Student: The target is a coiled coil domain-containing protein from Pseudomonadota: MKTRDEYVAKMKSQLDEMNAQIDKLADKSKSAKKEMQAKYTQQMSDLRAQSSKANAKLDELKKAGDDAWEDTVVEMEKISDAFKHSYNYFKSQL

The starting design is a 90-residue minibinder: GKYTVIVARFIFSGKRVLYAELLDENGNSVLQGFIEYEKDADFYEVLSELLKSLGFSDEKIKEIYEKAKEKTDVNKDVSFESVSIPIELD

Folding the sequences together gives this model.
């Protein structure tokens, strides 16, 4: 079982990796066909929105009470899993 | 051997996506795929199309579907859900 501080560190590291992955995909998508540019712009916007949700949830985890922070961790893990699938799907289209 | 099939549903850029991944005994990814589906699509038909494209037999597809029904309401429209399904493969 991990403590709150351990989960905060884990999720911060995951968030940093999310943002690095988004930047890498943005660079790759710049060379895409012009007809696909609008689609990829929207997909990048969605990934960035998911990263923002993760960041907001991380802030909630830091502030959660002792009897509520574990529920916040569950929600964070769901956001992280959804991002992983979204990222892999977008990457597979490039 | 003992494998795990991950079946996930998520929404990305307004598109519903079904994801399947086959994991070996050590948790290593062997294969994966995605298929977009409409809100009113039949879950079994979408899952079957995806799993056939990944090389699963009709028998294994039915087994995976039945086990998915035990873990989640496959007819419910969801924004994100993932289930792990143990299966046996040669």
């Amino acid at each position: 079982m991990k403590t709150r501080d351990e989960y905060v560190a884990k999720m911060k590291s995951q968030l940093d990796e999310m943002n690095a992955q988004i930047d890498k995909l943005a660079d790759k998508s710049k060379s895409a066909k012009k007809e696909m540019q609008a689609k990829y712009t929207q997909q990048m916007s969605d990934l960035r929105a998911q990263s923002s949700k993760a960041n907001a949830k991380l802030d909630e985890l830091k502030k959660a009470g002792d009897d509520a922070w574990e529920d916040t961790v569950v929600e964070m893990e769901k956001i992280s899993d959804a991002f992983k699938h979204s990222y892999n799907y977008f990457k597979s289209q490039l | 051997g003992k494998y795990t099939v991950i079946v996930a549903r998520f929404i990305f850029s307004g598109k519903r996506v079904l994801y399947a991944e086959l994991l070996d005994e050590n948790g290593n990814s062997v294969l994966q795929g995605f298929i977009e589906y409409e809100k009113d699509a039949d879950f079994y038909e979408v899952l079957s199309e995806l799993l056939k494209s990944l090389g699963f037999s009709d028998e294994k597809i039915k087994e995976i579907y039945e086990k998915a029904k035990e873990k989640t309401d496959v007819n419910k429209d969801v924004s994100f859900e993932s289930v792990s399904i143990p299966i046996e493969l040669d």

How does it sit on the target?

Tutor: All the structures and outcomes here are computed predictions, untested by experiment. The binder lays its strands against the target's helices. Binder F12 reaches target Q43, D46, L47, S86, Y89 and F90, while the backbone of binder S13 hydrogen-bonds to target D46. Binder F10, Y19 and F80 gather around target H85, and binder F10, V17, F34 and E36 around target Y89. We compare each variant with the baseline, the best design so far.

Student: Does the binder variant with F10Y and F80Y bind less well than the start?

Tutor: Yes, it is predicted to bind less well. Binder Y10 gains a hydrogen bond to the backbone of target H85 and trades contact with target Y89 for S86. Binder Y80 adds target K78 to D81, A82 and H85. Losing the Y89 contact may outweigh these gains.

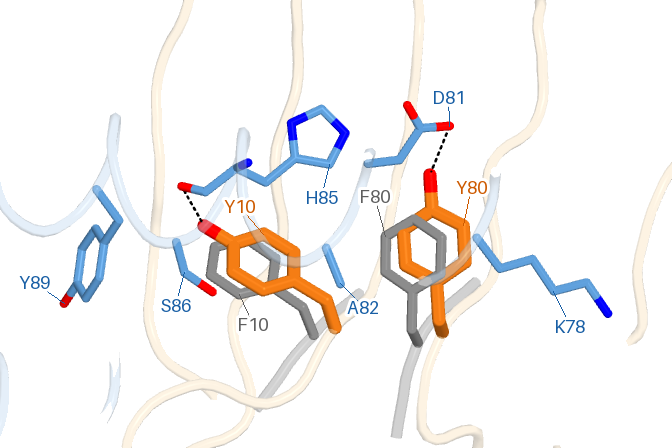
F10Y and F80Y, with old side chains gray, new ones orange and target residues, including K78, H85 and Y89, blue. Throughout, dashed lines are the polar contacts of just the one model drawn; the discussion ignores those that don't recur across predictions.

Student: What consequence do V17R and Y19W have for binding?

Tutor: Predicted binding becomes far weaker. These second-strand positions originally touch target Y89 and H85, respectively. The variant has no reliable placement, so crowding by the larger side chains is only a guess.

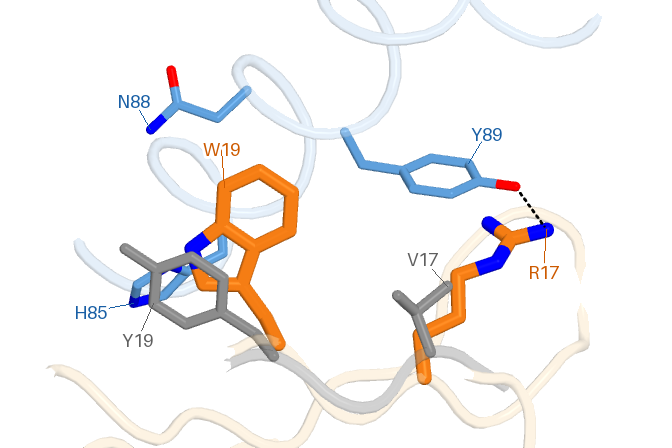
V17R and Y19W with target H85, N88 and Y89.

Student: Identify the impact of F12L and V17I on binding strength.

Tutor: Predicted strength drops sharply, and the binder's position becomes uncertain. Both replacements stay hydrophobic, which suggests that shape matters where binder F12 and V17 meet target Y89.

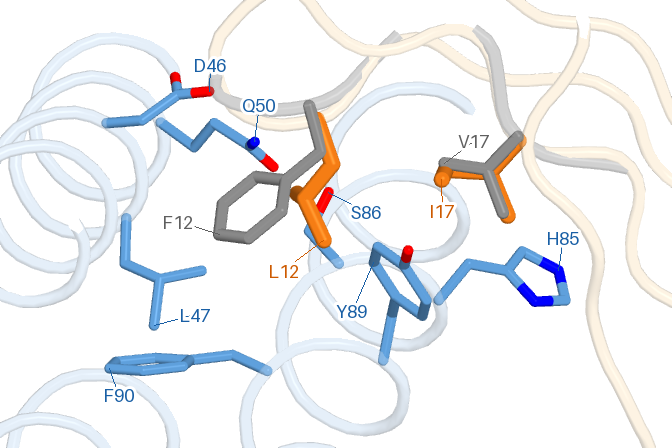
F12L and V17I laid onto the baseline pose, near target L47, Y89 and F90.

Student: Does the variant with V17I and Y37K bind less well than the baseline?

Tutor: Yes, far less well in the prediction, with no dependable pose. Binder V17 rests against target Y89, whereas the binder's loop residue Y37 has no steady target contact. Isoleucine is suspect again, but neither variant isolates it.

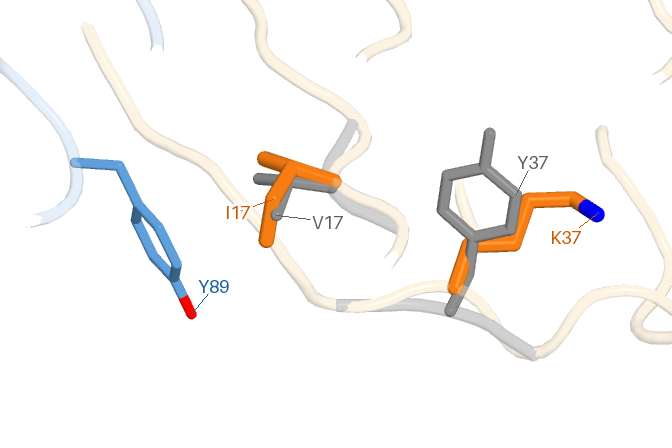
V17I and Y37K overlaid on the baseline pose, with target Y89.

Student: What do F12N and S13K do to binding?

Tutor: Modelled binding becomes much weaker, and no clear arrangement emerges. Small, polar asparagine probably cannot replace the broad packing of binder F12, and lysine may disturb the loop beside target D46.

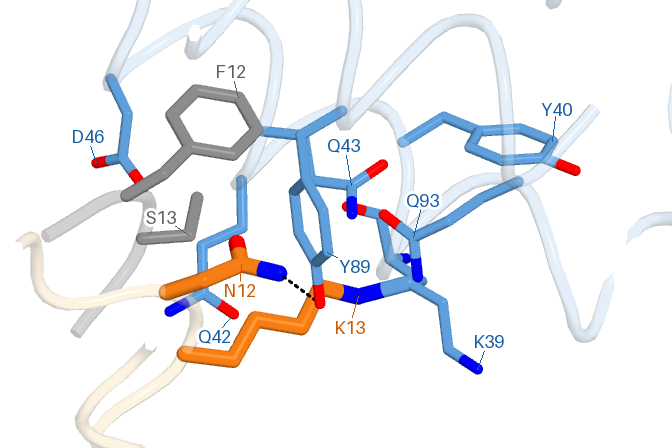
F12N and S13K with target Q43, D46 and Y89.

Student: What is the impact of V17W and E36M on binding strength?

Tutor: Computed strength falls steeply, leaving the pose in doubt. Both original residues touch target Y89, and binder E36 also hydrogen-bonds to it. Methionine is a poor substitute for that acceptor, and tryptophan may be too bulky.

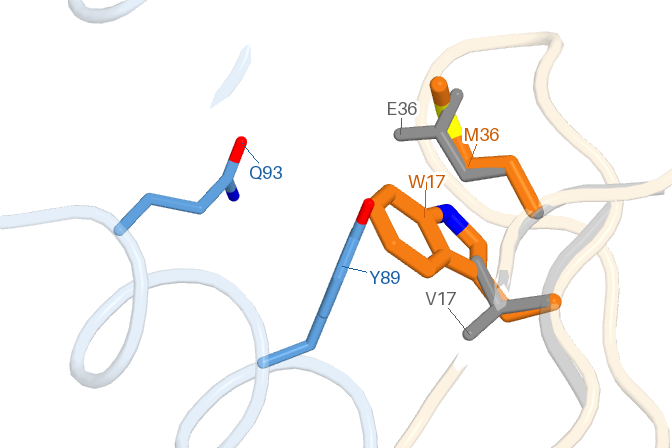
V17W and E36M on the baseline pose, beside target Y89 and Q93.

Student: Do F12K and F34D make the binder bind less well?

Tutor: Yes, predicted binding is far poorer, with no convincing placement. On the third strand, binder F34 normally covers target N88 and Y89. Exchanging it and binder F12 for charged residues plausibly strips away much of the packing around Y89.

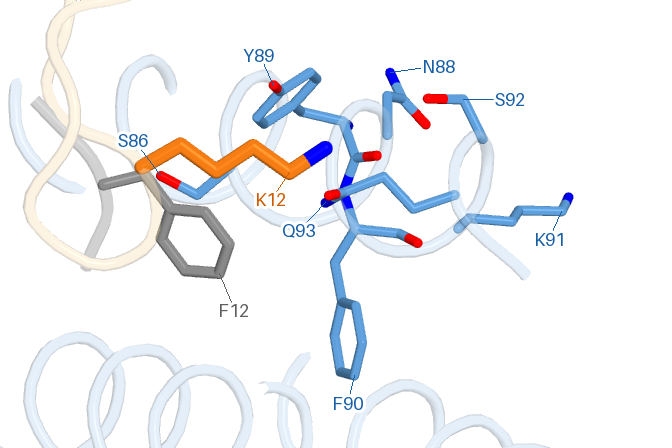
F12K on the baseline pose, near target S86, Y89 and F90.

Student: What follows for binding from F10D and E36W?

Tutor: It is expected to become far weaker. The new contacts are uncertain, but aspartate removes a ring that meets target H85 and Y89, while tryptophan removes the carboxylate that bonds to Y89.

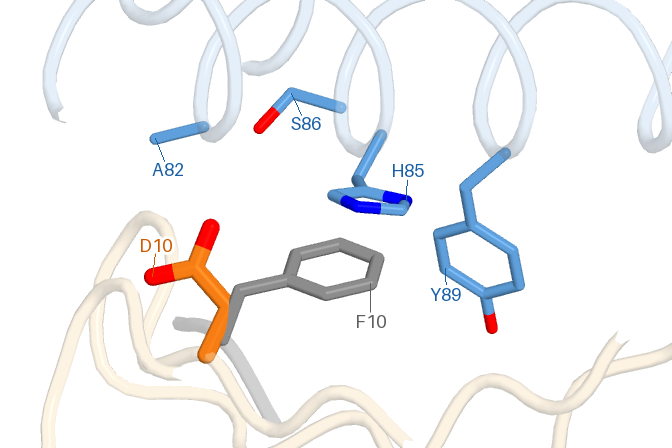
F10D on the baseline pose, with target H85 and Y89.

Student: How do A8L and S13R affect binding strength?

Tutor: Predicted strength decreases greatly. Binder A8 only grazes target H85, and binder S13 holds target D46 through its backbone. Longer side chains might not fit, but without a trustworthy pose the contacts cannot settle this.

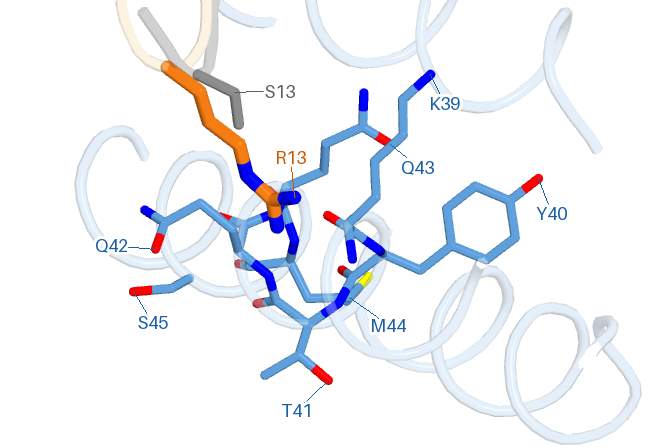
S13R overlaid on the baseline pose, near target Q42 and Q43.

Student: Does the variant with F10L and F34L bind less well?

Tutor: Yes, much less well as modelled, and its placement is unresolved. Both original rings lie against target Y89. Leucine retains their oily character, so their broad, flat faces may be what is missing.

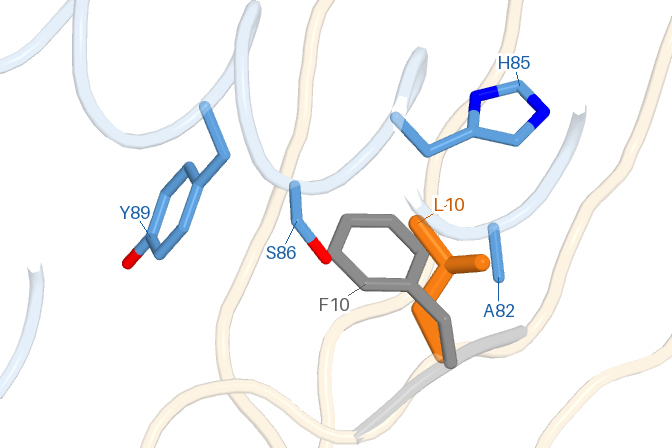
F10L on the baseline pose, beside target H85 and Y89.

Student: What consequence do Y19E and E81D have?

Tutor: Predicted binding becomes stronger, and both replacements enter the baseline. Where binder Y19 packs against target H85, E19 hydrogen-bonds to it, as a carboxylate can with a histidine NH. Binder F34 also gains contact with target S92. Binder position 81 has no steady target contact before or after, so Y19E seems the likelier contributor, though the two are not separated.

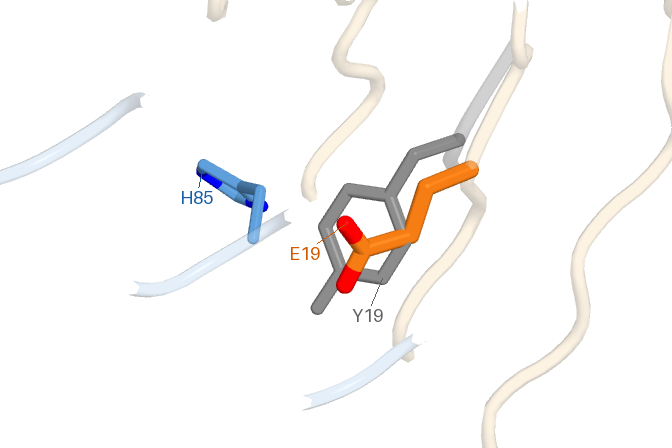
Y19E with target H85.

Student: Identify the impact of F10D and F80K on this new baseline.

Tutor: Computed binding strength falls greatly, with no reliable pose. In the baseline, binder F10 touches target H85, S86 and Y89, and binder F80, on the fourth strand, touches target D81, A82 and H85. Any attraction between lysine and target D81 apparently cannot repay the loss of both rings.

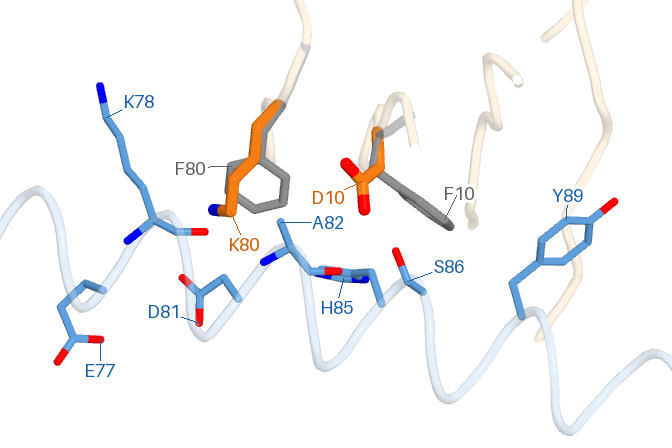
F10D and F80K on the baseline pose, near target D81, H85 and Y89.

Student: Does the variant with F10Q and F34R bind less well than the baseline?

Tutor: Yes, it is predicted to bind far less well. Binder Q10 hydrogen-bonds to the backbones of target A82 and S86 and to the S86 side chain, but loses the packing against H85 and Y89. Binder R34 keeps target N88 and Y89 but loses S92. Binder F12 trades target F90 for D46, and binder E19 adds packing against target H85. The new hydrogen bonds seem a poor exchange for aromatic contact.

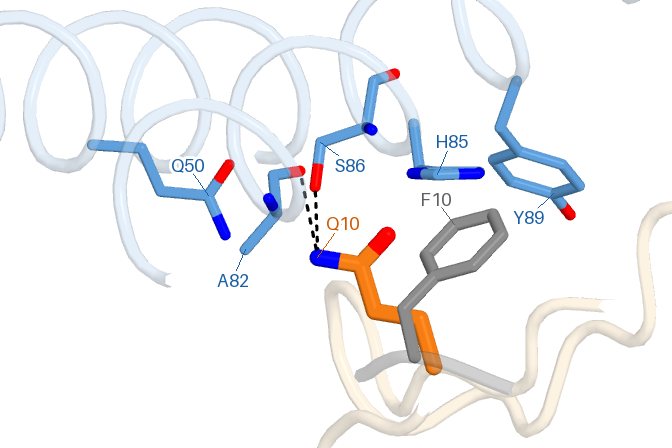
F10Q with target A82, H85, S86 and Y89.

Student: What happens to binding with S13T and E19R?

Tutor: Modelled binding becomes stronger, so this variant is now the baseline. Like the serine before it, binder T13 hydrogen-bonds to target D46, here through its backbone. It also nestles against target Q42, Q43 and D46, perhaps helped by its extra methyl group, and binder F12 gains contact with D46.

Binder R19 keeps a hydrogen bond to target H85 and adds packing against H85 and N88. Since both glutamate and arginine appear in improved variants, hydrogen bonding may matter more there than the sign of the charge. Neither replacement can take the credit alone.

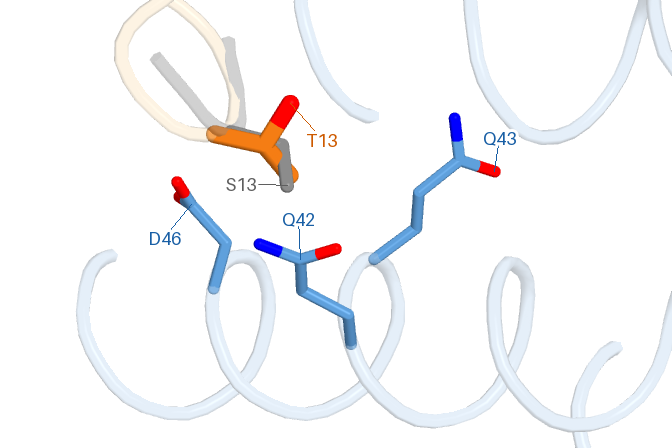
S13T with target Q42, Q43 and D46.

Student: How do F12W and F80L change binding strength?

Tutor: It decreases sharply in the prediction, and the pose is doubtful. Tryptophan may overfill the space binder F12 occupies by target L47 and F90, while leucine may cover target K78, D81, A82 and H85 less fully than binder F80.

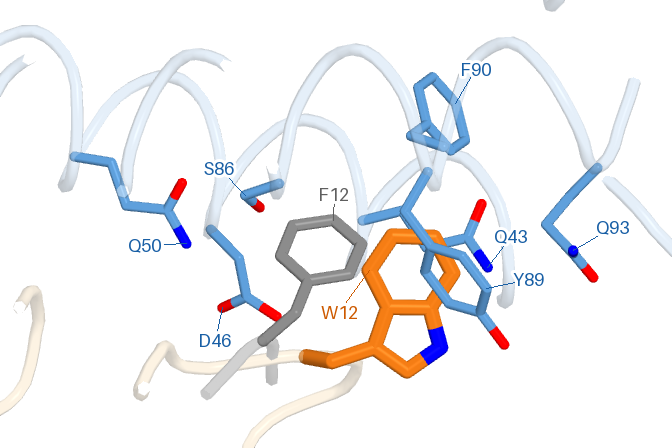
F12W with target D46, Y89 and F90.

Student: Do A8L and F10Y leave the binder binding less well?

Tutor: Yes, expected binding is far weaker, with no settled placement. Binder A8 and F10 share the first strand and both touch target H85 in the baseline, so enlarging them may crowd that histidine.

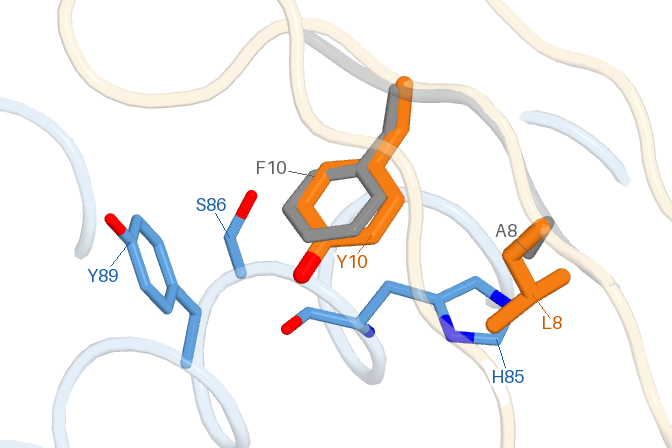
A8L and F10Y on the baseline pose, with target H85, S86 and Y89.

Student: What consequence do F10Q and T13L have?

Tutor: Predicted binding becomes much weaker, and the new contacts are unclear. Glutamine removes the ring beside target H85 and Y89, while leucine may fit the polar patch at target Q42, Q43 and D46 less well than threonine.

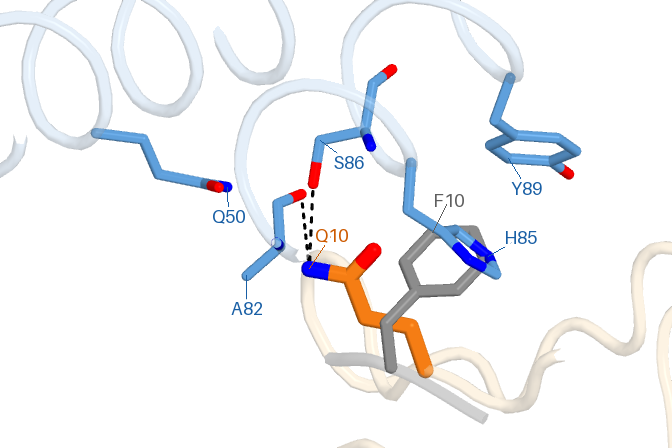
F10Q near target H85, S86 and Y89.

Student: Identify the impact of T13H and F80Q.

Tutor: Computed binding strength drops greatly. Binder H13 touches target Q42 and Q43 and hydrogen-bonds to D46, but neither it nor binder F12 retains packing against D46. Binder Q80 keeps target K78 and A82 while losing D81 and H85. Thinner packing at both sites could explain the drop.

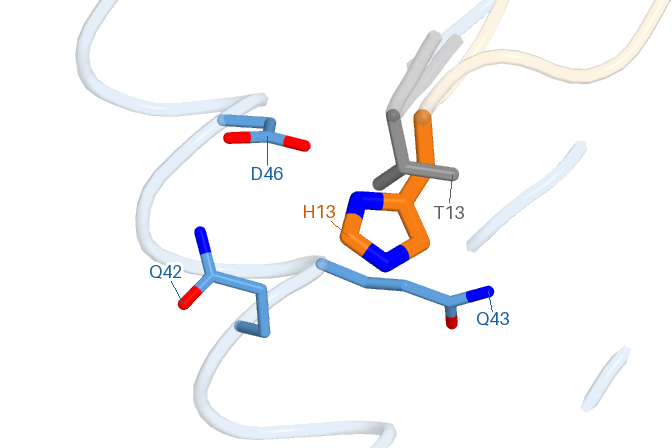
T13H with target Q42, Q43 and D46.

Student: Does the variant with F10D and F34S bind less well?

Tutor: Yes, far less well by prediction, and it cannot be placed reliably. Two rings that together span target H85, S86, N88, Y89 and S92 give way to short polar groups, probably leaving much of that helix face uncovered.

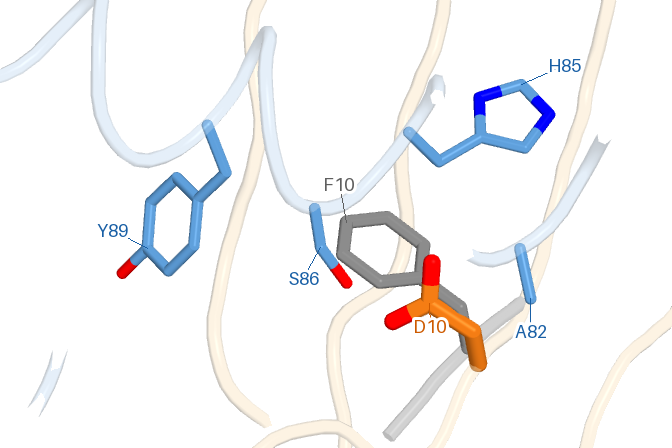
F10D laid onto the baseline pose, near target H85, S86 and Y89.

Student: Which design comes out best overall?

Tutor: The one carrying S13T, Y19R and E81D relative to the start. It is predicted to bind far better than the starting design, with a confidently modelled interface.

Its sequence is: GKYTVIVARFIFTGKRVLRAELLDENGNSVLQGFIEYEKDADFYEVLSELLKSLGFSDEKIKEIYEKAKEKTDVNKDVSFDSVSIPIELD

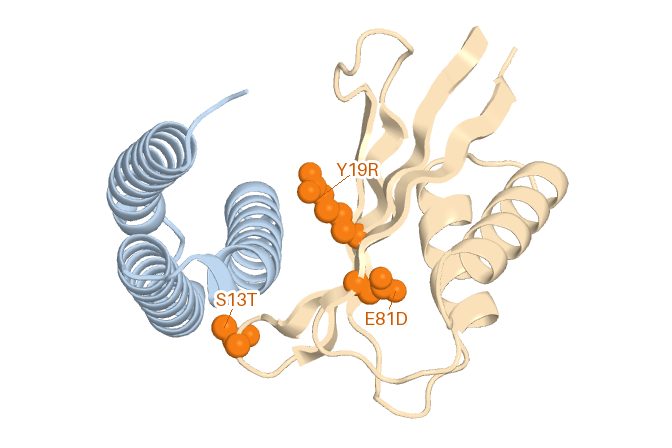
The whole final complex, with the target pale blue, the binder pale orange and side chains that differ from the start as orange spheres.

Student: So what does this target want from a binder?

Tutor: The predictions favor phenylalanines at binder positions 10, 12, 34 and 80, covering the helix face around target H85 and Y89, with position 12 also reaching target L47 and F90. Around them, they favor keeping the binder's small A8, compact V17 and E36, which hydrogen-bonds to target Y89. Binder position 13 does best with a small polar residue, threonine, beside target D46. Binder position 19 does best with a hydrogen-bonding partner for target H85, especially arginine, which adds packing.

Because the replacements come in pairs, these individual preferences remain inferences. The predictions argue against exchanging the phenylalanines for charged, polar, aliphatic or larger aromatic residues, and against adding bulk at binder positions 8, 13 and 17. They favor new polar contacts that leave the aromatic packing intact.